# Redesigning a nanobody against a bacterial toxin 44 domain

A glutamate sits on one helix of the target, a negative charge beside a strip of leucine, alanine and isoleucine. The target is a bacterial toxin 44 domain-containing protein from Gammaproteobacteria, and the binder is a nanobody. All structures here are computed, so every effect on binding is a prediction and not a measurement.

Target sequence: MAVPLMPPGVSTLENMAISQSKRIHLKPGSAFAYSWFESQVRAAGPWSYKKQRRQYEAFGNFNYGATGTVLGIPENVLLRAAGVAQTIARTTRPDFGSWWGGEPFGDDPRDQYWIRRGIEYAISQGH

Starting nanobody: EVQLVESGGGVVQPGGSLRLSCAASGFTFSTNLLYWYRQAAGIERELIAAITINGFTLYVDSVKGRFTISRDNSENTMYLQMNSLRAEDTGLYYCARREIDLSRGRFIPGPSSWGQGTLVTVSS

Here is the predicted structure of the unmutated complex.
Amino acid sequence: MAVPLMPPGVSTLENMAISQSKRIHLKPGSAFAYSWFESQVRAAGPWSYKKQRRQYEAFGNFNYGATGTVLGIPENVLLRAAGVAQTIARTTRPDFGSWWGGEPFGDDPRDQYWIRRGIEYAISQGH
Amino acid sequence: EVQLVESGGGVVQPGGSLRLSCAASGFTFSTNLLYWYRQAAGIERELIAAITINGFTLYVDSVKGRFTISRDNSENTMYLQMNSLRAEDTGLYYCARREIDLSRGRFIPGPSSWGQGTLVTVSS
């Protein structure tokens, strides 16, 4: 599976190991699990790679899908939450639909593609 | 004093096997994430395998299916079983650890401590 360009010194494997370790102490699907994950991936969070440079947008979405899956967040939740974030940031477009509707849930279809690749990567590691 | 001491490196032919060991002391082994990194000449260190505190394993694609990371908490030792070795596996292999701080929302990138490395040479 092709992994997108990673920033120097960054590893999806390390981020997944951190997520797995956090999962031991958080009930999957709990408010605490979602809150912790959000704090990692939000703007200015440690896993907010697409805000650093445009060339890492694919990796940021890939990492979001991979680490969220390891934490036990269902695919549907990950994909729709990205649409919610796009809507809050006022970067959604009419042709992206709505987060409560069908694909791409109010998110950019390119972002949705890389999120799915990240989910698949985590599944390939046994998540 | 934190110590991570790698051993088991050596010279091996392509297709051969080696088992690396990492003996640890000076920290609570059972509560740390453990890693193997490798560094080929002229290249940055690459994380190749990780094992979590409950034994879940992660591998980069280039070693998945050939390498097996494991840990023995009773012996404070981590292992890397390397099978079907290739010339491109040549490099210095480091063990590393990270203590998980469950109370923090942020973390310092990268491992908390590193070993000195053990050399693996795959050569015909």

Numbering runs sequentially along each chain, without an antibody scheme. The glutamate, target E14, forms a salt bridge with binder R98 in CDR3. The rest of that loop reaches target K22, Q40 and P46, while CDR2 lies along the helix from target L13 to I24. This nanobody is the current lead until a design outperforms it. All substitutions are in the binder.

1. Y35H/N54W/G105Q comes out behind in the prediction. In the current lead, binder Y35 rests against target E14, binder N54 against target I24, and the backbone of binder G105 hydrogen-bonds to target Q40. The variant has no reliable pose, so which change matters is unclear.

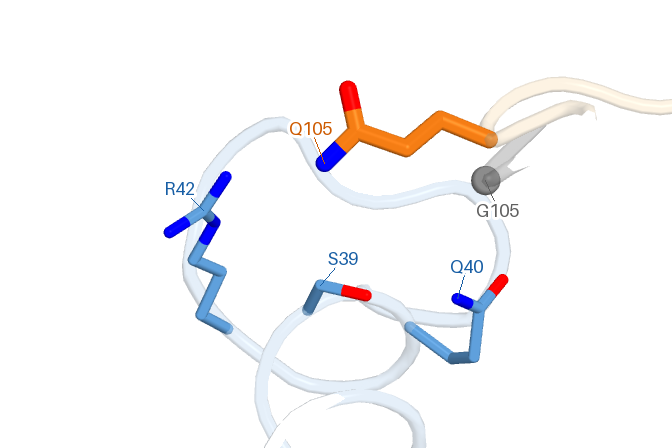
G105Q near target S39, Q40 and R42, with the old residue in gray, the new side chain in orange and target residues in blue. In every panel, a dashed line is a polar contact in that particular model; a bond that most other predictions lack is treated as absent in the text.

2. With T52S/R104N/F107Y, computed binding goes down. The substitutions remove a methyl group beside target A17 and Q20, drop a charge at the fringe of target K22, and add a hydroxyl to the ring lying on target I18 and P46. The new complex is too uncertain to explain the decline.

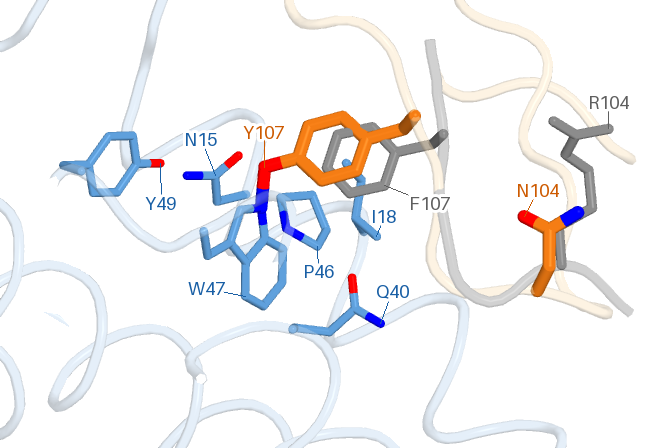
F107Y and R104N, shown with target I18, Q40, P46 and W47.

3. T52F/I100L/G105D/R106Y underperforms in silico. Binder T52 sits against target A17 and Q20, where a phenyl ring may be too bulky. That is only an inference: the variant cannot be placed confidently, and it also alters the residues that meet target S21, Q40 and A44.

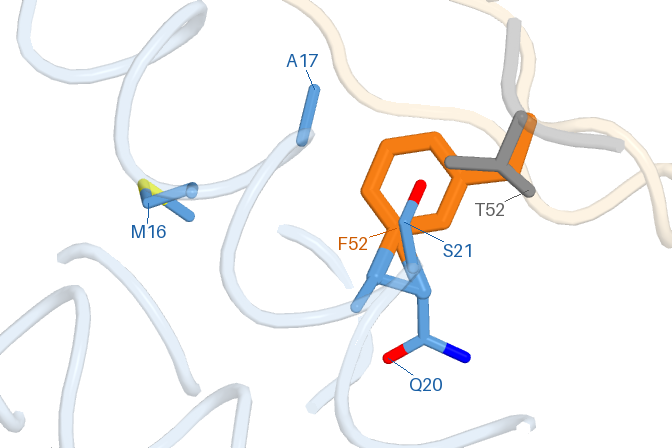
T52F beside target M16, A17, Q20 and S21.

4. T52A/I53L/L58S/F107Y is predicted to bind more tightly and becomes the current lead. Binder A52 keeps contact with target A17, and binder L53 adds packing and a backbone hydrogen bond to target S21. Binder S58 trades leucine's broad packing for a hydrogen bond to target H127, while binder Y107 lies on target I18 and K22. Unchanged residues gain hydrogen bonds too, binder Y35 to target E14 and binder N54 to target Q20, though some packing is lost elsewhere. Smaller side chains may let CDR2 settle differently, but no single substitution can take the credit.

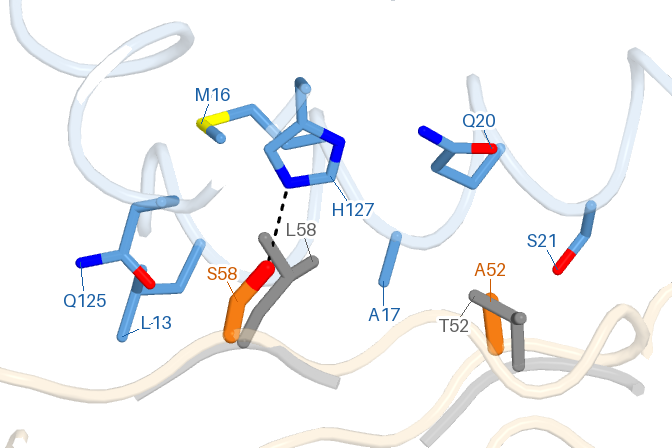
L58S and T52A, shown with target L13, A17, Q20, Q125 and H127.

5. Predicted affinity falls sharply with L53I/G105D/Y107F. This restores the starting residues facing target I24 and I18, and replaces the glycine whose backbone bonds to target Q40. The reversions may undo part of the previous gain, but without a dependable pose their effects cannot be separated from the aspartate's.

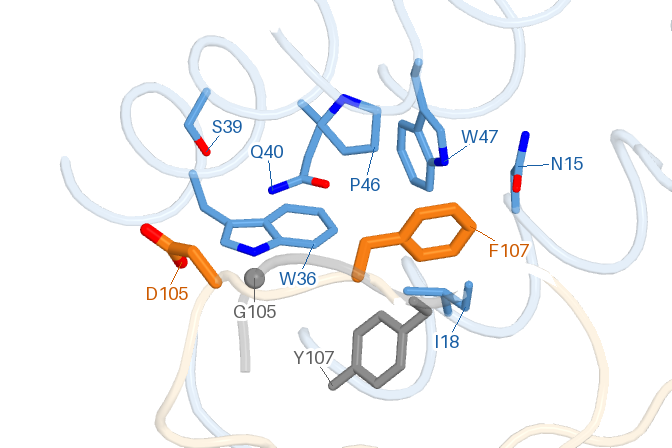
Y107F and G105D, shown with target I18, W36, Q40 and P46.

6. F56S/L102T/R104W comes out far behind in the prediction. In the current lead, binder F56 covers target Q20, G126 and H127, and binder L102 covers target K22, I24 and H25. Small polar replacements plausibly give up that packing, while tryptophan adds bulk near target K22. The variant's own contacts remain unresolved.

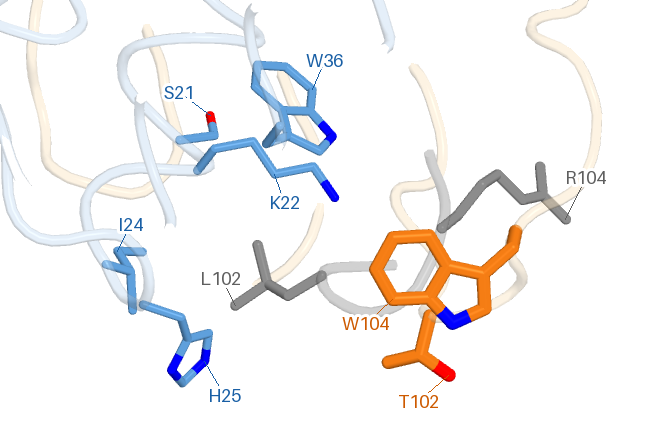
R104W and L102T overlaid on the current lead's pose, near target K22, I24, H25 and W36.

7. For L53Q/F56Q/G110Y, computed binding goes down steeply. Polar amides replace hydrophobic side chains that rest on target I24 and H127. Binder G110 hydrogen-bonds through its backbone to target E14, an approach that a tyrosine might obstruct. No trustworthy pose emerges to test either explanation.

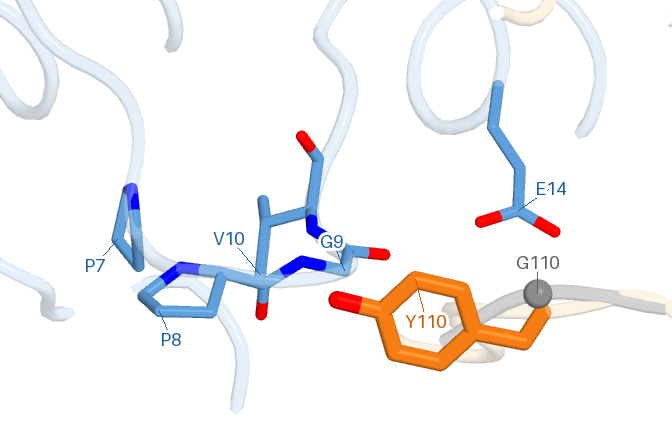
G110Y overlaid on the current lead's pose, near target G9, V10 and E14.

8. F29I/L33I/L53I/S58L leaves predicted affinity about level, and the current lead stays. Binder position 29 makes no steady contact before or after. Binder I33 extends its reach to target I18 and S21, and binder I53 keeps the contacts that leucine made. Binder L58 loses the hydrogen bond to target H127 but regains packing on target L13, M16, A17 and Q125. Elsewhere, binder R104 loses its backbone bond to target K22. The added packing and lost hydrogen bonds may roughly cancel.

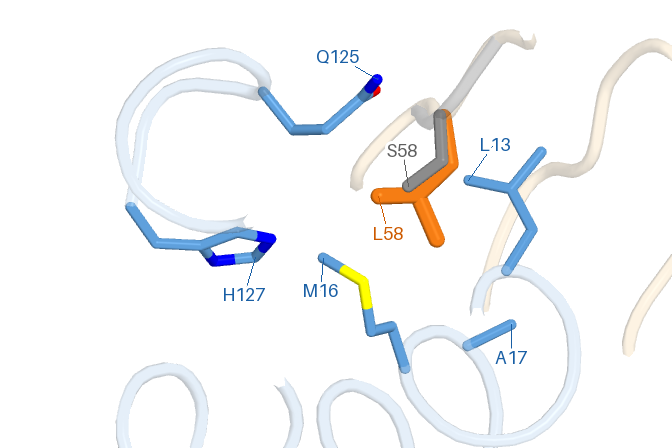
S58L among target L13, M16, A17, Q125 and H127.

9. F56Q/R98N/R106L is predicted to bind far more weakly. A short, neutral asparagine cannot reproduce the salt bridge from binder R98 to target E14, which makes it a reasonable suspect. However, the side chains meeting target H127 and P46 change as well, and the variant's placement is uncertain.

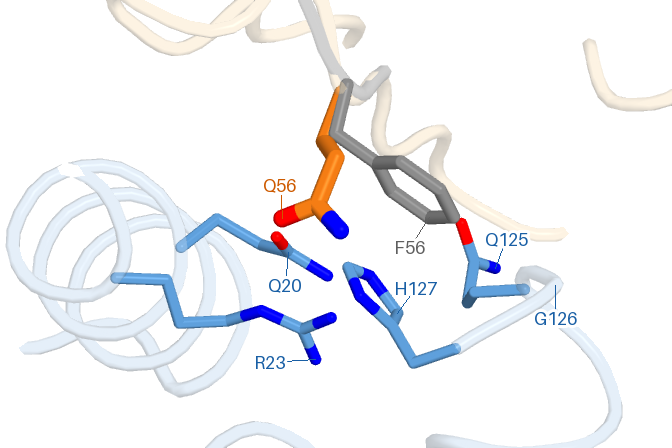
F56Q overlaid on the current lead's pose, near target Q20, G126 and H127.

10. L33R/L53H/N54Q/R106W underperforms in silico. The nanobody adopts a different pose, with binder R33 forming a salt bridge to target E75 and binder W106 nestling among target P28, Y34, L71 and I73. Binder positions 53 and 54 lose their hydrogen bonds to target S21 and Q20. Attractive contacts on another surface need not make up for those left behind.

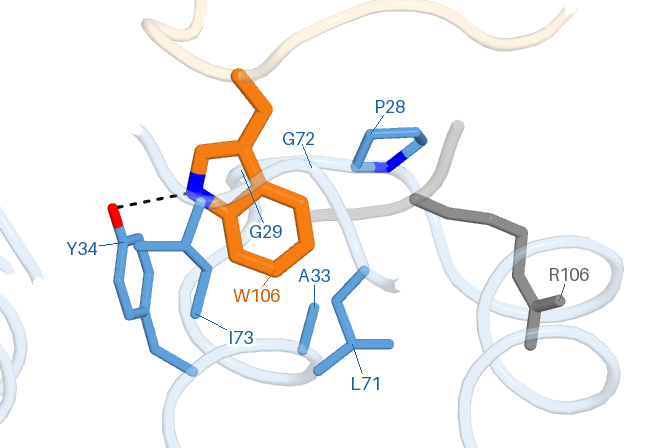
R106W near target P28, Y34, L71 and I73, with the current lead overlaid on the new pose.

11. With A50M/N54V/R104Q, predicted affinity falls a long way. The amide of binder N54 hydrogen-bonds to both the backbone and side chain of target Q20, which valine's side chain cannot do. Methionine also adds bulk where binder A50 only grazes target A17. Either could hurt, and the modelled complex is too doubtful to decide.

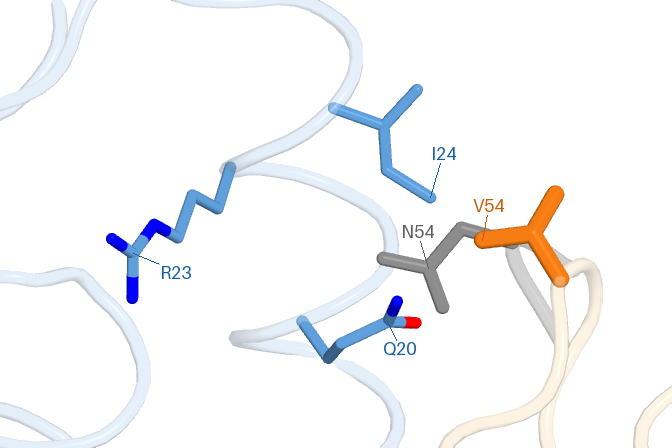
N54V beside target Q20, R23 and I24.

12. S58Y/R98Y/G110Y comes out far behind in the prediction. Large rings replace the serine bonded to target H127 and the arginine and glycine that engage target E14. Crowding and loss of the salt bridge are both plausible causes, though no reliable pose confirms them.

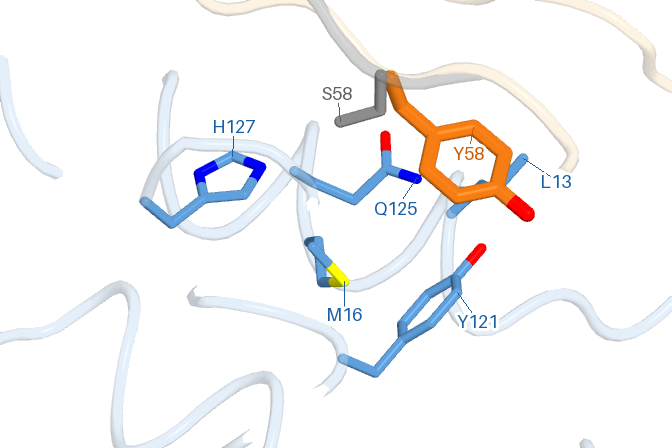
S58Y overlaid on the current lead's pose, near target L13, M16, Y121 and H127.

13. Computed binding goes down sharply with F56L/S58W/L102W. Binder F56 and S58 both meet target H127 in the current lead, and binder L102 fits against target K22, I24 and H25. The tryptophans may be too large for these spaces, but the variant's contacts cannot be established.

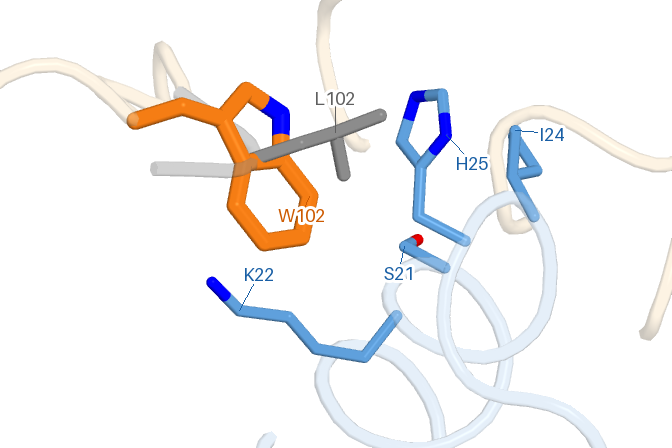
L102W overlaid on the current lead's pose, near target S21, K22, I24 and H25.

14. Y107W/P109G/G110L is predicted to bind much more weakly. It enlarges the ring on target I18 and K22, removes the proline touching target V10, and adds a side chain where the backbone bonds to target E14. Proline and glycine strongly influence loop shape, so CDR3 may be distorted, although no convincing pose is available.

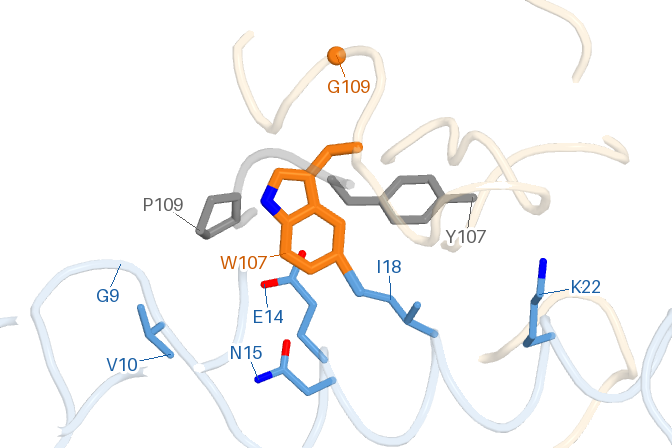
Y107W and P109G, shown with target V10, E14, I18 and K22.

15. F56I/R98K/S103R comes out ahead in the prediction and becomes the current lead. Binder K98 preserves the salt bridge to target E14, so lysine can supply this charge too. Binder I56 still rests on target Q20 and H127, and its neighbour, binder T57, gains a backbone hydrogen bond to that histidine. Binder R103, like the serine before it, only brushes target K22. The new bond may contribute, but the substitutions are not tested separately.

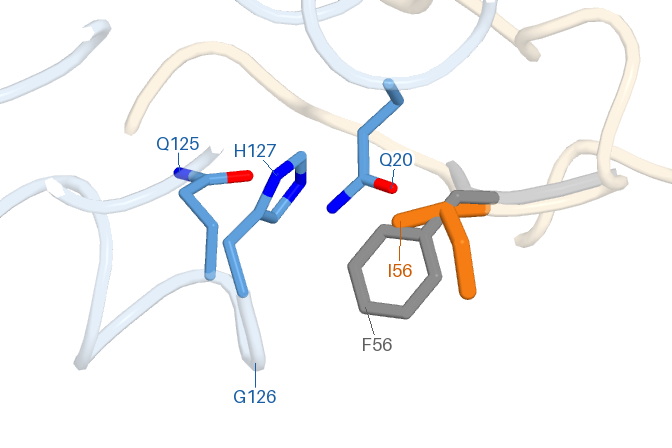
F56I beside target Q20, Q125, G126 and H127.

16. A52S/S58K/D101P/G105N underperforms by a wide margin in silico. Serine adds polarity against target A17, and lysine brings a long, charged chain to the spot between target L13 and H127. In CDR3, proline constrains a position near target K22, and asparagine replaces the glycine bonded to target Q40. With the pose undetermined, the cause stays open.

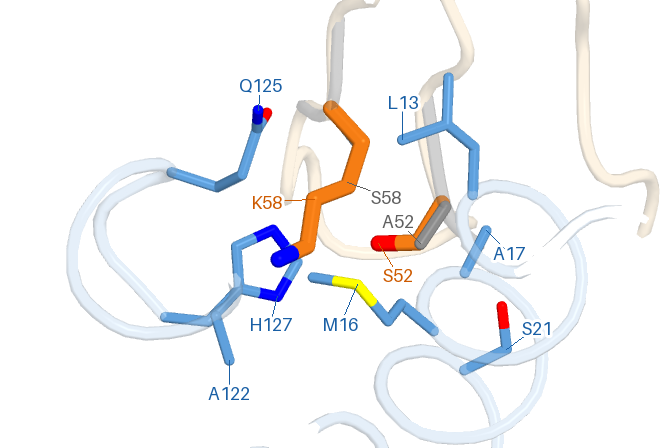
S58K and A52S overlaid on the current lead's pose, near target L13, A17, Q125 and H127.

17. Predicted affinity rises with R104Q/G105D/I108P, which becomes the current lead. Binder Q104 keeps the backbone hydrogen bond to target K22, and the backbone of binder D105 bonds to target W36 as well as Q40. Binder position 108 has no steady contact either way, though proline might stiffen the loop. R104Q and G105D both appeared in designs that lost, a reminder that a group's outcome is no verdict on each member.

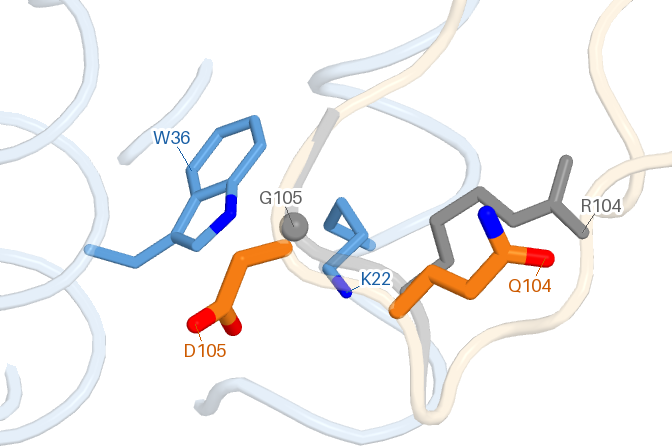
G105D and R104Q beside target K22 and W36.

Design 17 is the best overall and is predicted to bind far more tightly than the starting nanobody. It carries T52A/I53L/F56I/L58S/R98K/S103R/R104Q/G105D/F107Y/I108P, accumulated from designs 4, 15 and 17.

Final sequence: EVQLVESGGGVVQPGGSLRLSCAASGFTFSTNLLYWYRQAAGIERELIAAIALNGITSYVDSVKGRFTISRDNSENTMYLQMNSLRAEDTGLYYCARKEIDLRQDRYPPGPSSWGQGTLVTVSS

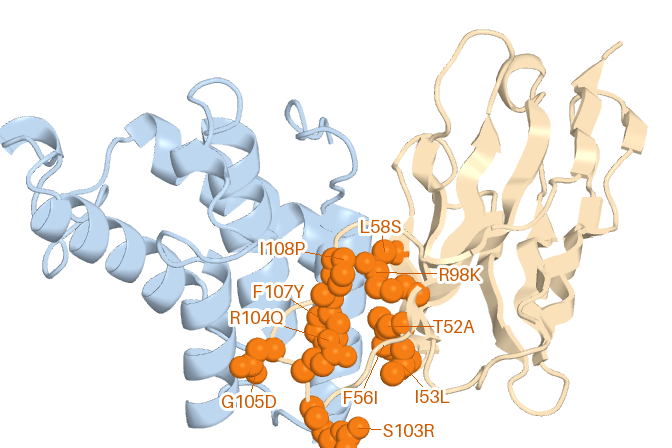
The final complex, with the target in pale blue, the binder in pale orange and side chains that differ from the start as orange spheres.

The predictions favor a binder that surrounds target E14 with polar partners: a positive charge at binder position 98, a tyrosine at 35 and the backbone of glycine 110. Along the target's helix and C-terminus, they favor a CDR2 with a small residue at 52, leucine or isoleucine at 53, asparagine at 54 to bond with target Q20, and a hydrophobic side chain at 56. Binder position 58 accommodates either serine for hydrogen bonding or leucine for packing.

In CDR3, the favored pattern is leucine at 102 and tyrosine at 107 around target K22, with the backbone of binder positions 104 and 105 bonding to target K22, W36 and Q40. Because every design changes several residues, the cautions are tentative. The predictions argue against neutralizing binder position 98, making 53 or 56 polar, replacing N54 or G110, and putting large aromatic rings at 52, 58 or 102.